# Reading an antibody interface with UPF0102 protein KBB46_00415

The target is KBB46_00415, a UPF0102 protein from the Patescibacteria group. The site of interest joins a strand and its adjoining loop to nearby helices, mixing positively charged side chains with nonpolar surface.

Target sequence: MAKHNEVGKIGEGIAKEFLMGKGFIFVSANYRKPYGEIDLIFKDISNKYVFIEVKSVSWETPTTGNPSVSHETPHPEENIHPQKIQRLKRVIQTYLVSHEIVGDWQFDVIAVFLDQKNQNAKIRHLKNIILET

The binder is an antibody Fv, made of heavy and light variable domains.

Starting design: VH: EVQLVQSGAEVKKPGSSVKVSCKASGYNFRIYSISWVRQAPGQGLEWMGEILPALDSSYYAQKFQGRVTITADESTSTAYMELSSLRSEDTAVYYCARDQDPDTWALGYWGQGTLVTVSS VL: NFMLTQPHSVSESPGKTVTISCTRSSGSITDYDVQWYQQRPGSAPTTVIYRNSERPSGVPDRFSGSIDSSSNSASLTISGLKTEDEADYYCQSDSGDEGILVFGGGTKLTVL

Co-folded model of the target and the binder:
């Protein structure tokens, strides 16, 4: 079994708990359509819909052969492929229409860096990402 | 009660097109996707594509890309599937089906089916 | 692409229990919802299970669905078999990010 599915599921759970801890209200997970999926859907404290992509990666400390001060962390939130941007826009639009949502909404990325050896995680919450074509 | 009522059976020649209708009632037509699924005689079910009427947004299975057009008319609550360049292998019963609920893509409600026969 | 493999036919006596399997060829069965459809001869399919184990309104509770990660399969279980349960049964799932709905090949259930 590839560990990617396990890492992804753990990461989504962590992201969900993180947002609930910030007072966000959980709405749904894994909203799926033939053309795309939304990982998490929340409302923020202002009752605004927030659509969330969760990016999870196993993270290890840099090796001794590198400058430790480089501390280059993976950036899993970078470079959402154009096809995925189109699918996200379409599935978000579908959700908005199907639930008759007319107010403001935003798209966020939550990057989860799992250190499974130490059973620890770091979170980066990138708010209000603009989905460009 | 949710109902999907399809147009009647058709006999077509190879190379022509067919347009099957699916009239919906008993629910908010705008916000539920309608899929088209076909079944050749003695064969299984094959998904062709779907439309979300409110967005006029269609999605097609790769096999049918370029030959199928799925549309919806909100004013009549009717979805349509048009299949072009017909071959004898397109002889099948064509079903429309609505999602079980807006949050799944399980097919919950089915039309009665439309037999399309392609013969020379 | 992936496939869903079902036995071609199963049979069992009235009042007994039958299980119809649906094995996914690639990707984990736990990551993609499984639906089950019943189709009687000459009729349109009807949904008996969605989201792995949920029953639409009007479907008897003797129909149940489950998944098993170790065999990468889903199962439709019908207890208290009745002659009216004689039909073809199809499982269905998806690939998510490829936007493909796939049906299993179907299982003919005979009740004798």
């Amino acid at each position: 079994m590839a560990k990617h599915n396990e890492v992804g599921k753990i990461g989504e759970g962590i992201a969900k708990e993180f947002l609930m801890g910030k007072g966000f209200i959980f709405v749904s997970a894994n909203y799926r359509k033939p053309y795309g999926e939304i990982d998490l859907i929340f409302k923020d404290i202002s009752n605004k819909y927030v659509f969330i992509e969760v990016k999870s990666v196993s993270w290890e400390t840099p090796t001794t052969g590198n400058p430790s001060v480089s501390h280059e962390t993976p950036h899993p939130e970078e470079n959402i492929h154009p096809q995925k941007i189109q699918r996200l826009k379409r599935v978000i639009q579908t959700y908005l229409v199907s639930h008759e949502i007319v107010g403001d909404w935003q798209f966020d990325v939550i990057a989860v860096f799992l250190d499974q050896k130490n059973q620890n995680a770091k979170i980066r919450h990138l708010k209000n990402i603009i989905l460009e074509t | 009660e949710v109902q999907l009522v399809q147009s009647g059976a058709e006999v077509k020649k190879p190379g022509s097109s067919v347009k099957v209708s699916c009239k919906a009632s008993g629910y908010n037509f705008r916000i539920y996707s309608i899929s088209w699924v076909r079944q050749a005689p003695g064969q299984g079910l094959e998904w062709m594509g779907e439309i979300l009427p409110a967005l006029d947004s269609s999605y097609y299975a790769q096999k049918f890309q370029g030959r199928v057009t799925i549309t919806a008319d909100e004013s009549t609550s009717t979805a349509y599937m048009e299949l072009s360049s017909l071959r004898s292998e397109d002889t099948a019963v064509y079903y429309c089906a609505r999602d079980q609920d807006p949050d799944t893509w399980a097919l919950g409600y089915w039309g009665q089916g439309t037999l399309v026969t392609v013969s020379s | 692409n992936f496939m869903l493999t079902q036995p071609h036919s199963v049979s069992e006596s009235p009042g007994k229990t039958v299980t119809i399997s649906c094995t996914r060829s690639s990707g984990s069965i736990t990551d993609y919802d499984v639906q089950w459809y019943q189709q009687r001869p000459g009729s349109a399919p009807t949904t008996v299970i969605y989201r792995n184990s949920e029953r639409p309104s009007g479907v008897p509770d003797r129909f149940s669905g489950s998944i098993d990660s170790s065999s990468n399969s889903a199962s439709l279980t019908i207890s208290g078999l009745k002659t009216e349960d004689e039909a073809d049964y199809y499982c269905q799932s998806d690939s998510g990010d490829e936007g493909i709905l796939v049906f299993g090949g179907g299982t003919k259930l005979t009740v004798l």

Residues are numbered sequentially along each chain shown, not by an antibody scheme. Binder residues are marked heavy or light, and all others belong to the target. Every structure and outcome here is computed rather than measured. Each trial alters the running best, initially the starting design, and is compared with it.

## Trial 1

Q: Heavy Leu52 rests against target Thr94, and the backbone of light Asp97 hydrogen-bonds to Arg87. What follows from changing heavy leucine 52 to isoleucine and light aspartate 97 to lysine?

A: Predicted affinity is lower, and neither substitution is kept. No reliable pose emerges. Isoleucine may fit differently, or lysine may be repelled by Arg87, but their effects cannot be separated.

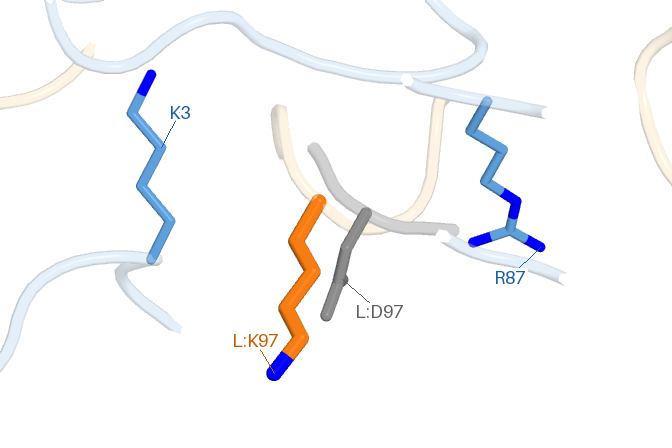
Light aspartate 97 to lysine near target Lys3 and Arg87, with the old side chain gray, the new one orange and target residues blue. Each close-up shows one of several predicted models, with close polar atoms joined by dashes; only those that persist from model to model count as bonds in the text.

## Trial 2

Q: Heavy Ile31, in CDR-H1, lies against target Val97 and hydrogen-bonds through its backbone to Ser98. How does heavy isoleucine 31 to histidine fare?

A: It is predicted to weaken binding, so isoleucine stays. The complex cannot be modelled with confidence, though a polar ring is plausibly a poorer partner for valine than an aliphatic side chain.

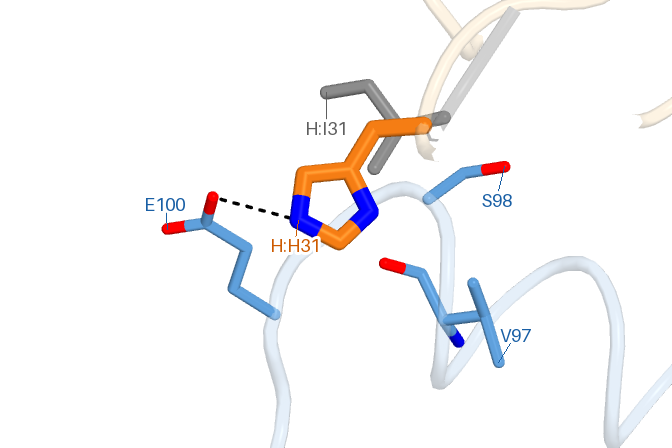
Heavy isoleucine 31 to histidine, with target Val97, Ser98 and Glu100.

## Trial 3

Q: Heavy Tyr59 contacts target Pro34, Tyr35 and Arg90, while light Tyr32 lies against Arg32. What comes of heavy tyrosine 59 to valine together with light tyrosine 32 to tryptophan?

A: The variant is less likely to bind, by the model, and is dropped. Its placement is uncertain. Valine may leave a gap or tryptophan may crowd the interface, but neither is tested alone.

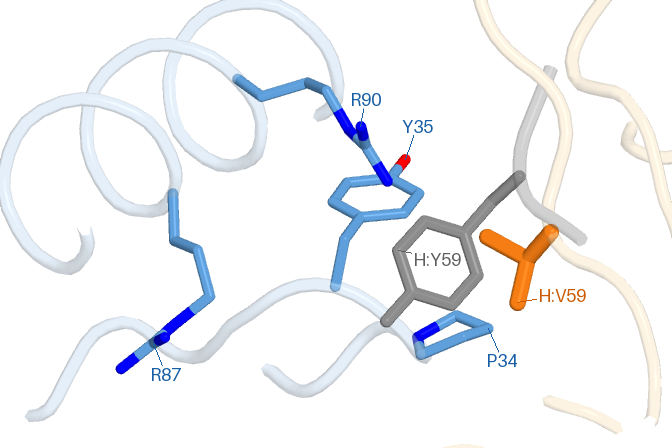
Heavy tyrosine 59 to valine, with target Pro34, Tyr35, Arg87 and Arg90.

## Trial 4

Q: Heavy Asp103 touches target Tyr31 and hydrogen-bonds to His99, and the backbone of light Asp97 bonds to Arg87. What about heavy aspartate 103 to asparagine with light aspartate 97 to threonine?

A: The pair is expected to reduce affinity and is set aside. Both substitutions remove negative charge near a basic site, which may matter, but there is no dependable pose to inspect.

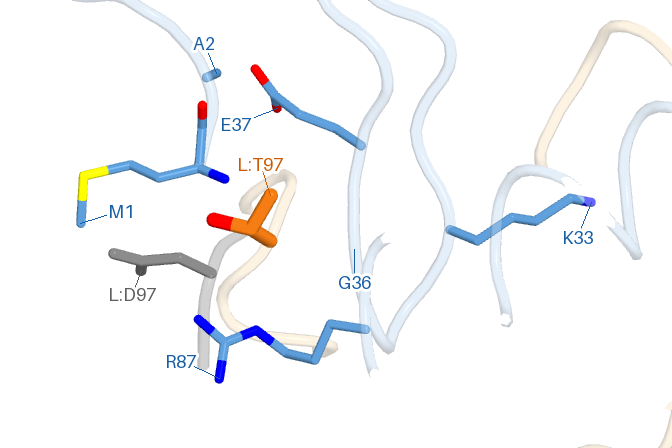
Light aspartate 97 to threonine, with target residues including Met1, Lys33 and Arg87.

## Trial 5

Q: Heavy Trp105, in CDR-H3, spreads across target Arg32, Lys33 and Pro34. What does heavy tryptophan 105 to asparagine do?

A: Predicted binding is much stronger, and this becomes the running best. Heavy Asn105 hydrogen-bonds to the backbone of Arg32. Heavy Asp103 loses its contact with Tyr31, and light Asp94 its salt bridge with Arg32. Despite those losses, a small amide seems to suit this strand better than a bulky ring.

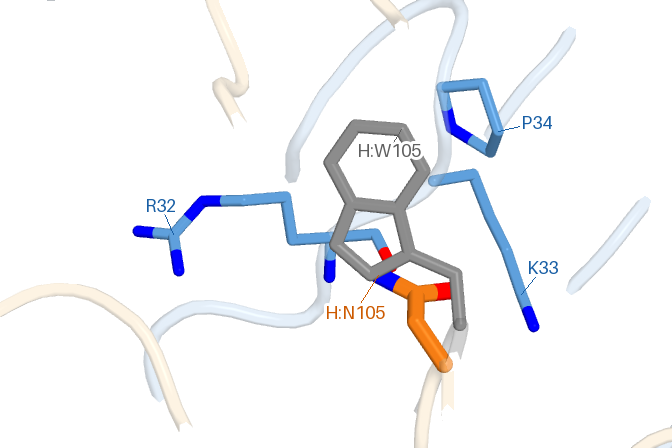
Heavy tryptophan 105 to asparagine, with target Arg32, Lys33 and Pro34.

## Trial 6

Q: Heavy Arg30, in CDR-H1, only grazes target Val97. What is the effect of heavy arginine 30 to tyrosine?

A: Predicted affinity is far lower, so arginine remains. The tyrosine makes no consistent contact with the target, and losing so light a touch does not explain so large a drop.

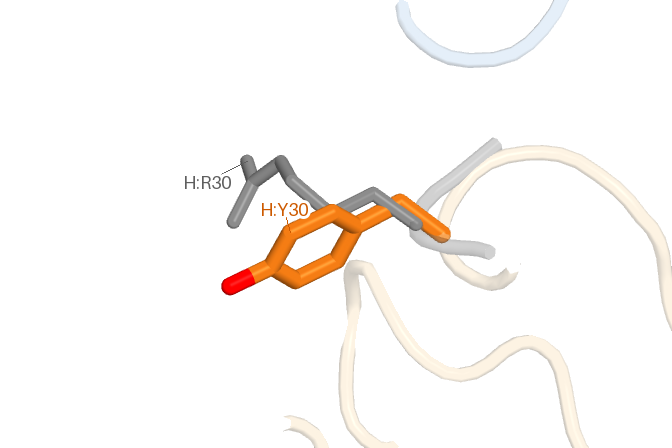
Heavy arginine 30 to tyrosine, with no target residue close enough to draw.

## Trial 7

Q: With heavy Arg30 still at the edge of target Val97, how does heavy arginine 30 to tryptophan compare?

A: It is predicted to weaken binding greatly and is discarded. Tryptophan brushes Val97 as arginine does, so the contacts again offer no explanation. Arginine may matter indirectly, perhaps through charge or loop shape, in a way neither aromatic residue reproduces.

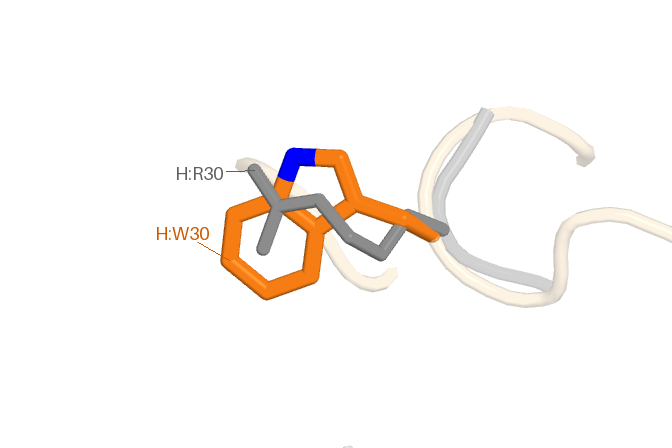
Heavy arginine 30 to tryptophan, with no target residue near enough to show.

## Trial 8

Q: Heavy Asn105 hydrogen-bonds to the backbone of target Arg32. What happens on changing heavy asparagine 105 to tyrosine?

A: Predicted binding is much weaker, and asparagine is retained. Tyrosine covers Arg32, Lys33 and Pro34 and bonds to the Lys33 backbone, while light Asp97 gains a hydrogen bond to the Met1 backbone. Both large rings tried here fare poorly despite broad contact, suggesting that bulk hinders how the antibody seats.

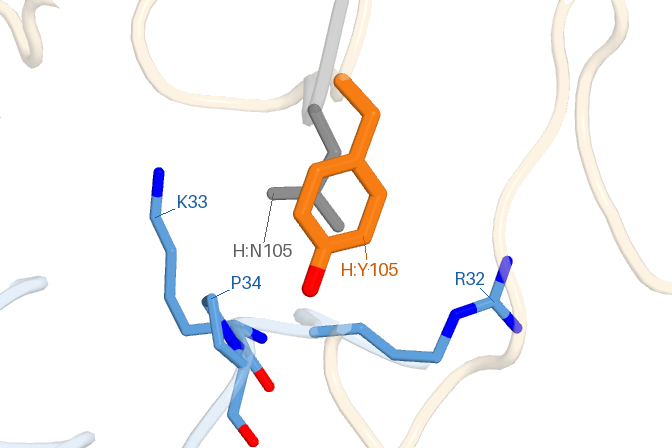
Heavy asparagine 105 to tyrosine, with target Arg32, Lys33 and Pro34.

## Trial 9

Q: In the running best, light Asp97 of CDR-L3 rests against target Met1. What does light aspartate 97 to threonine do alone?

A: Predicted affinity is about the same, and the running best stands. Threonine has no lasting target contact. Light Asp31 also loses touch with His4, and light Gly99 loses its backbone hydrogen bond with Pro34. This points to heavy position 103 as the likelier cause in trial 4, although the background differs.

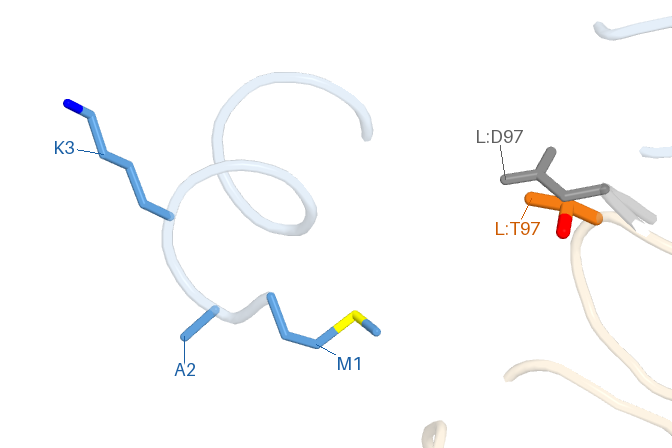
Light aspartate 97 to threonine, with target Met1, Ala2 and Lys3.

## Trial 10

Q: Heavy Asp103, in CDR-H3, hydrogen-bonds to target His99. How does heavy aspartate 103 to serine turn out?

A: It is expected to reduce affinity sharply and is not kept. Serine still bonds to His99, light Asp94 regains its salt bridge with Arg32, and light Asp31 leaves His4. A hydrogen bond alone seems insufficient here. The negative charge, which serine and asparagine both lack, may be what counts.

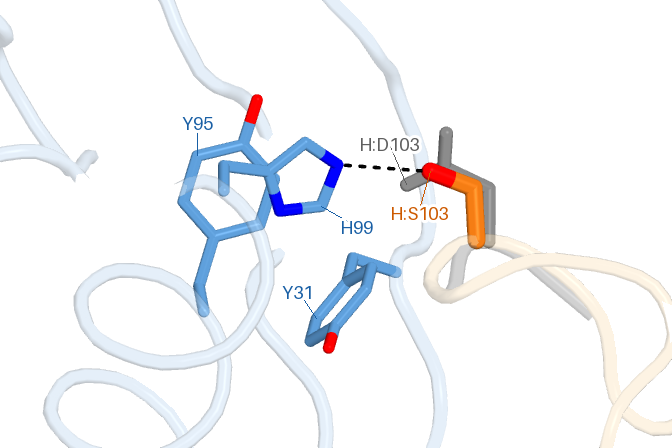
Heavy aspartate 103 to serine, with target Tyr31, Tyr95 and His99.

## Trial 11

Q: Heavy Tyr59, in CDR-H2, nestles against target Pro34, Tyr35 and Arg90. What results from heavy tyrosine 59 to glutamate?

A: Predicted binding is weaker, so tyrosine stays. Glutamate touches Tyr35 and forms a salt bridge with Arg90 but gives up Pro34, and heavy Ile31 loses contact with Glu100. The ring's broad surface appears more useful than a charge pair, a reading that also fits the valine variant.

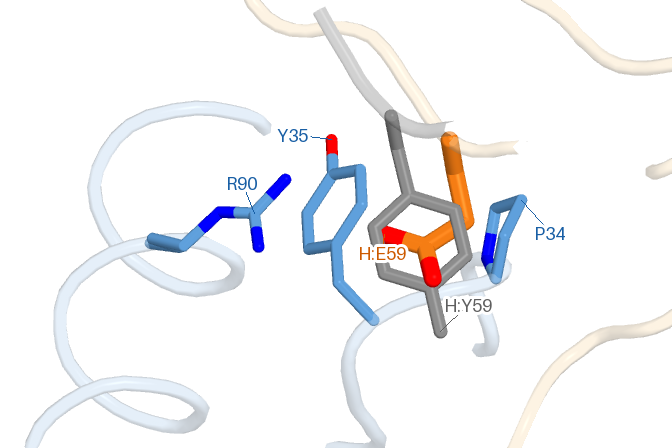
Heavy tyrosine 59 to glutamate, with target Pro34, Tyr35 and Arg90.

## Trial 12

Q: Heavy Ser33, in CDR-H1, has no regular target partner, and light Asp97 touches Met1. What do heavy serine 33 to histidine and light aspartate 97 to serine do together?

A: They are expected to enhance affinity, and both carry forward. Heavy His33 lies against target Lys33 and hydrogen-bonds to Tyr35, while light Ser97 just skims Arg87. Histidine's longer reach is a plausible explanation, but neither substitution is isolated, so the credit belongs to the pair.

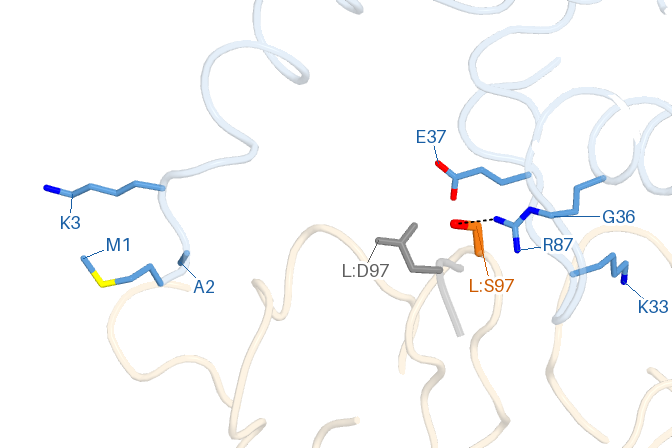
Light aspartate 97 to serine, with target residues including Met1, Lys33 and Arg87.

## Trial 13

Q: Light Gly96, in CDR-L3, makes glancing contact with target Arg32 and Pro34. What follows from light glycine 96 to glutamate?

A: Predicted binding is essentially unchanged, and glycine remains. Glutamate only brushes Arg32 and forms no salt bridge. An opposite charge probably offers little when it does not settle against its partner.

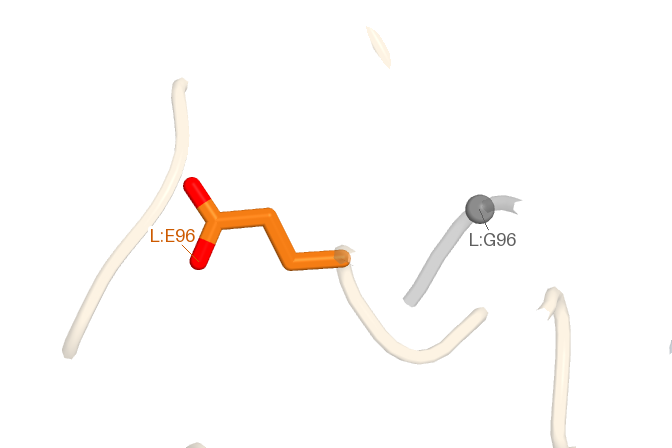
Light glycine 96 to glutamate, with the old binder laid onto the new pose and no target residue close enough to draw.

## Trial 14

Q: Light Asp94, also in CDR-L3, now scarcely reaches target Arg32. How does light aspartate 94 to leucine fare?

A: It is predicted to strengthen binding and joins the running best. Leucine fits against Arg32, Lys33 and Pro34. Light Leu101 gains contact with Pro34 and light Thr30 a hydrogen bond to Lys9, while heavy Asp99 loses its salt bridge with Lys33. Leucine likely suits the proline ring and the hydrocarbon stems of arginine and lysine.

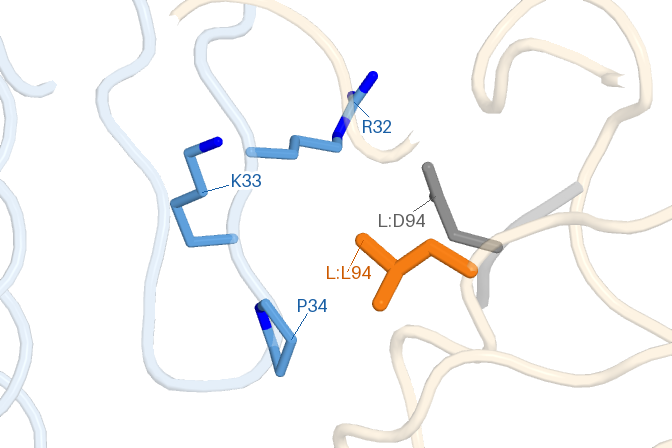
Light aspartate 94 to leucine, with target Arg32, Lys33 and Pro34.

## Trial 15

Q: Heavy His33 touches target Lys33 and bonds to Tyr35, and light Leu94 spans Arg32, Lys33 and Pro34. What about heavy histidine 33 to tyrosine with light leucine 94 to isoleucine?

A: The variant is far less likely to bind, by the model, and is dropped. Heavy Tyr33 contacts and hydrogen-bonds to Tyr35 and Thr94 but leaves Lys33. Light Ile94 keeps only Lys33, and heavy Glu50 loses Pro34. Looser packing around Pro34 may be responsible, though either substitution could contribute.

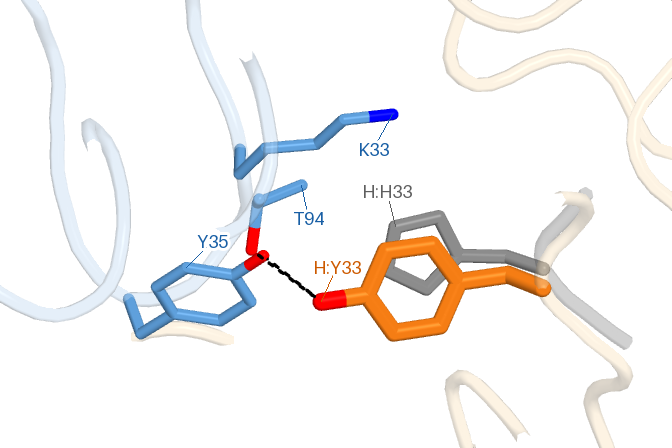
Heavy histidine 33 to tyrosine, with target Lys33, Tyr35 and Thr94.

## Trial 16

Q: Heavy Ser57, in CDR-H2, hydrogen-bonds to target Arg90. What is the effect of heavy serine 57 to arginine?

A: Predicted affinity stays about level, and serine is retained. The arginine lies against Arg90 and hydrogen-bonds to Gln93, but it also brings positive charges close together. The new contacts and the repulsion may roughly cancel.

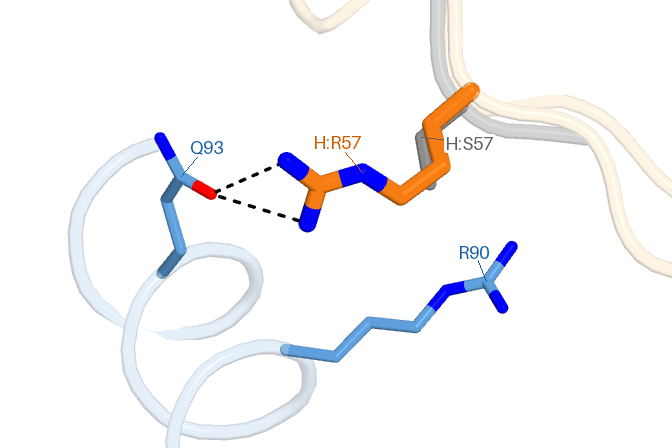
Heavy serine 57 to arginine, with target Arg90 and Gln93.

## The resulting design

The overall best is the design from trial 14, whose predicted affinity is far higher than that of the start. It has a confidently modelled interface and carries heavy serine 33 to histidine, heavy tryptophan 105 to asparagine, light aspartate 94 to leucine and light aspartate 97 to serine.

Final design: VH: EVQLVQSGAEVKKPGSSVKVSCKASGYNFRIYHISWVRQAPGQGLEWMGEILPALDSSYYAQKFQGRVTITADESTSTAYMELSSLRSEDTAVYYCARDQDPDTNALGYWGQGTLVTVSS VL: NFMLTQPHSVSESPGKTVTISCTRSSGSITDYDVQWYQQRPGSAPTTVIYRNSERPSGVPDRFSGSIDSSSNSASLTISGLKTEDEADYYCQSLSGSEGILVFGGGTKLTVL

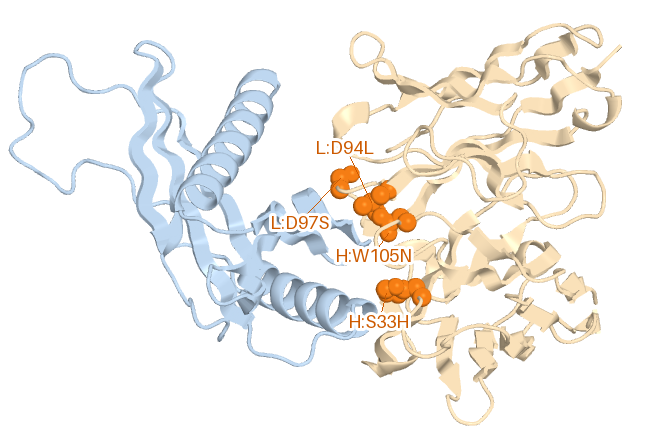
The whole final complex, with the target pale blue, the binder pale orange and side chains that differ from the start as orange spheres.

## What this target wants from a binder

The predictions favor a close fit around target Arg32 through Tyr35. That means a small amide at heavy 105 to bond with the strand's backbone, leucine at light 94 to cover nonpolar surface, and tyrosine at heavy 59 to span the loop and Arg90. Histidine at heavy 33 also fits here, although its evidence comes from paired substitutions. Heavy Trp47, heavy Glu50 and light Leu101 surround Pro34, and light Tyr32 meets Arg32.

Along the helix from Arg90 to His99, the predictions favor aliphatic isoleucine at heavy 31 and negatively charged aspartate at heavy 103. Heavy Leu52 and Leu55 add nonpolar contact around Val97, while on another helix light Thr30 and Asp31 engage Lys9. Heavy 57, light 96 and light 97 tolerate the single substitutions tried without a clear gain.

The predictions disfavor large aromatic rings at heavy 105 or in place of heavy Arg30, histidine at heavy 31, a neutral residue at heavy 103, and loss of the ring at heavy 59. They also disfavor heavy Tyr33 combined with light Ile94. Although the site is rich in positive charge, they tend to favor side chains that fit its shape over extra salt bridges.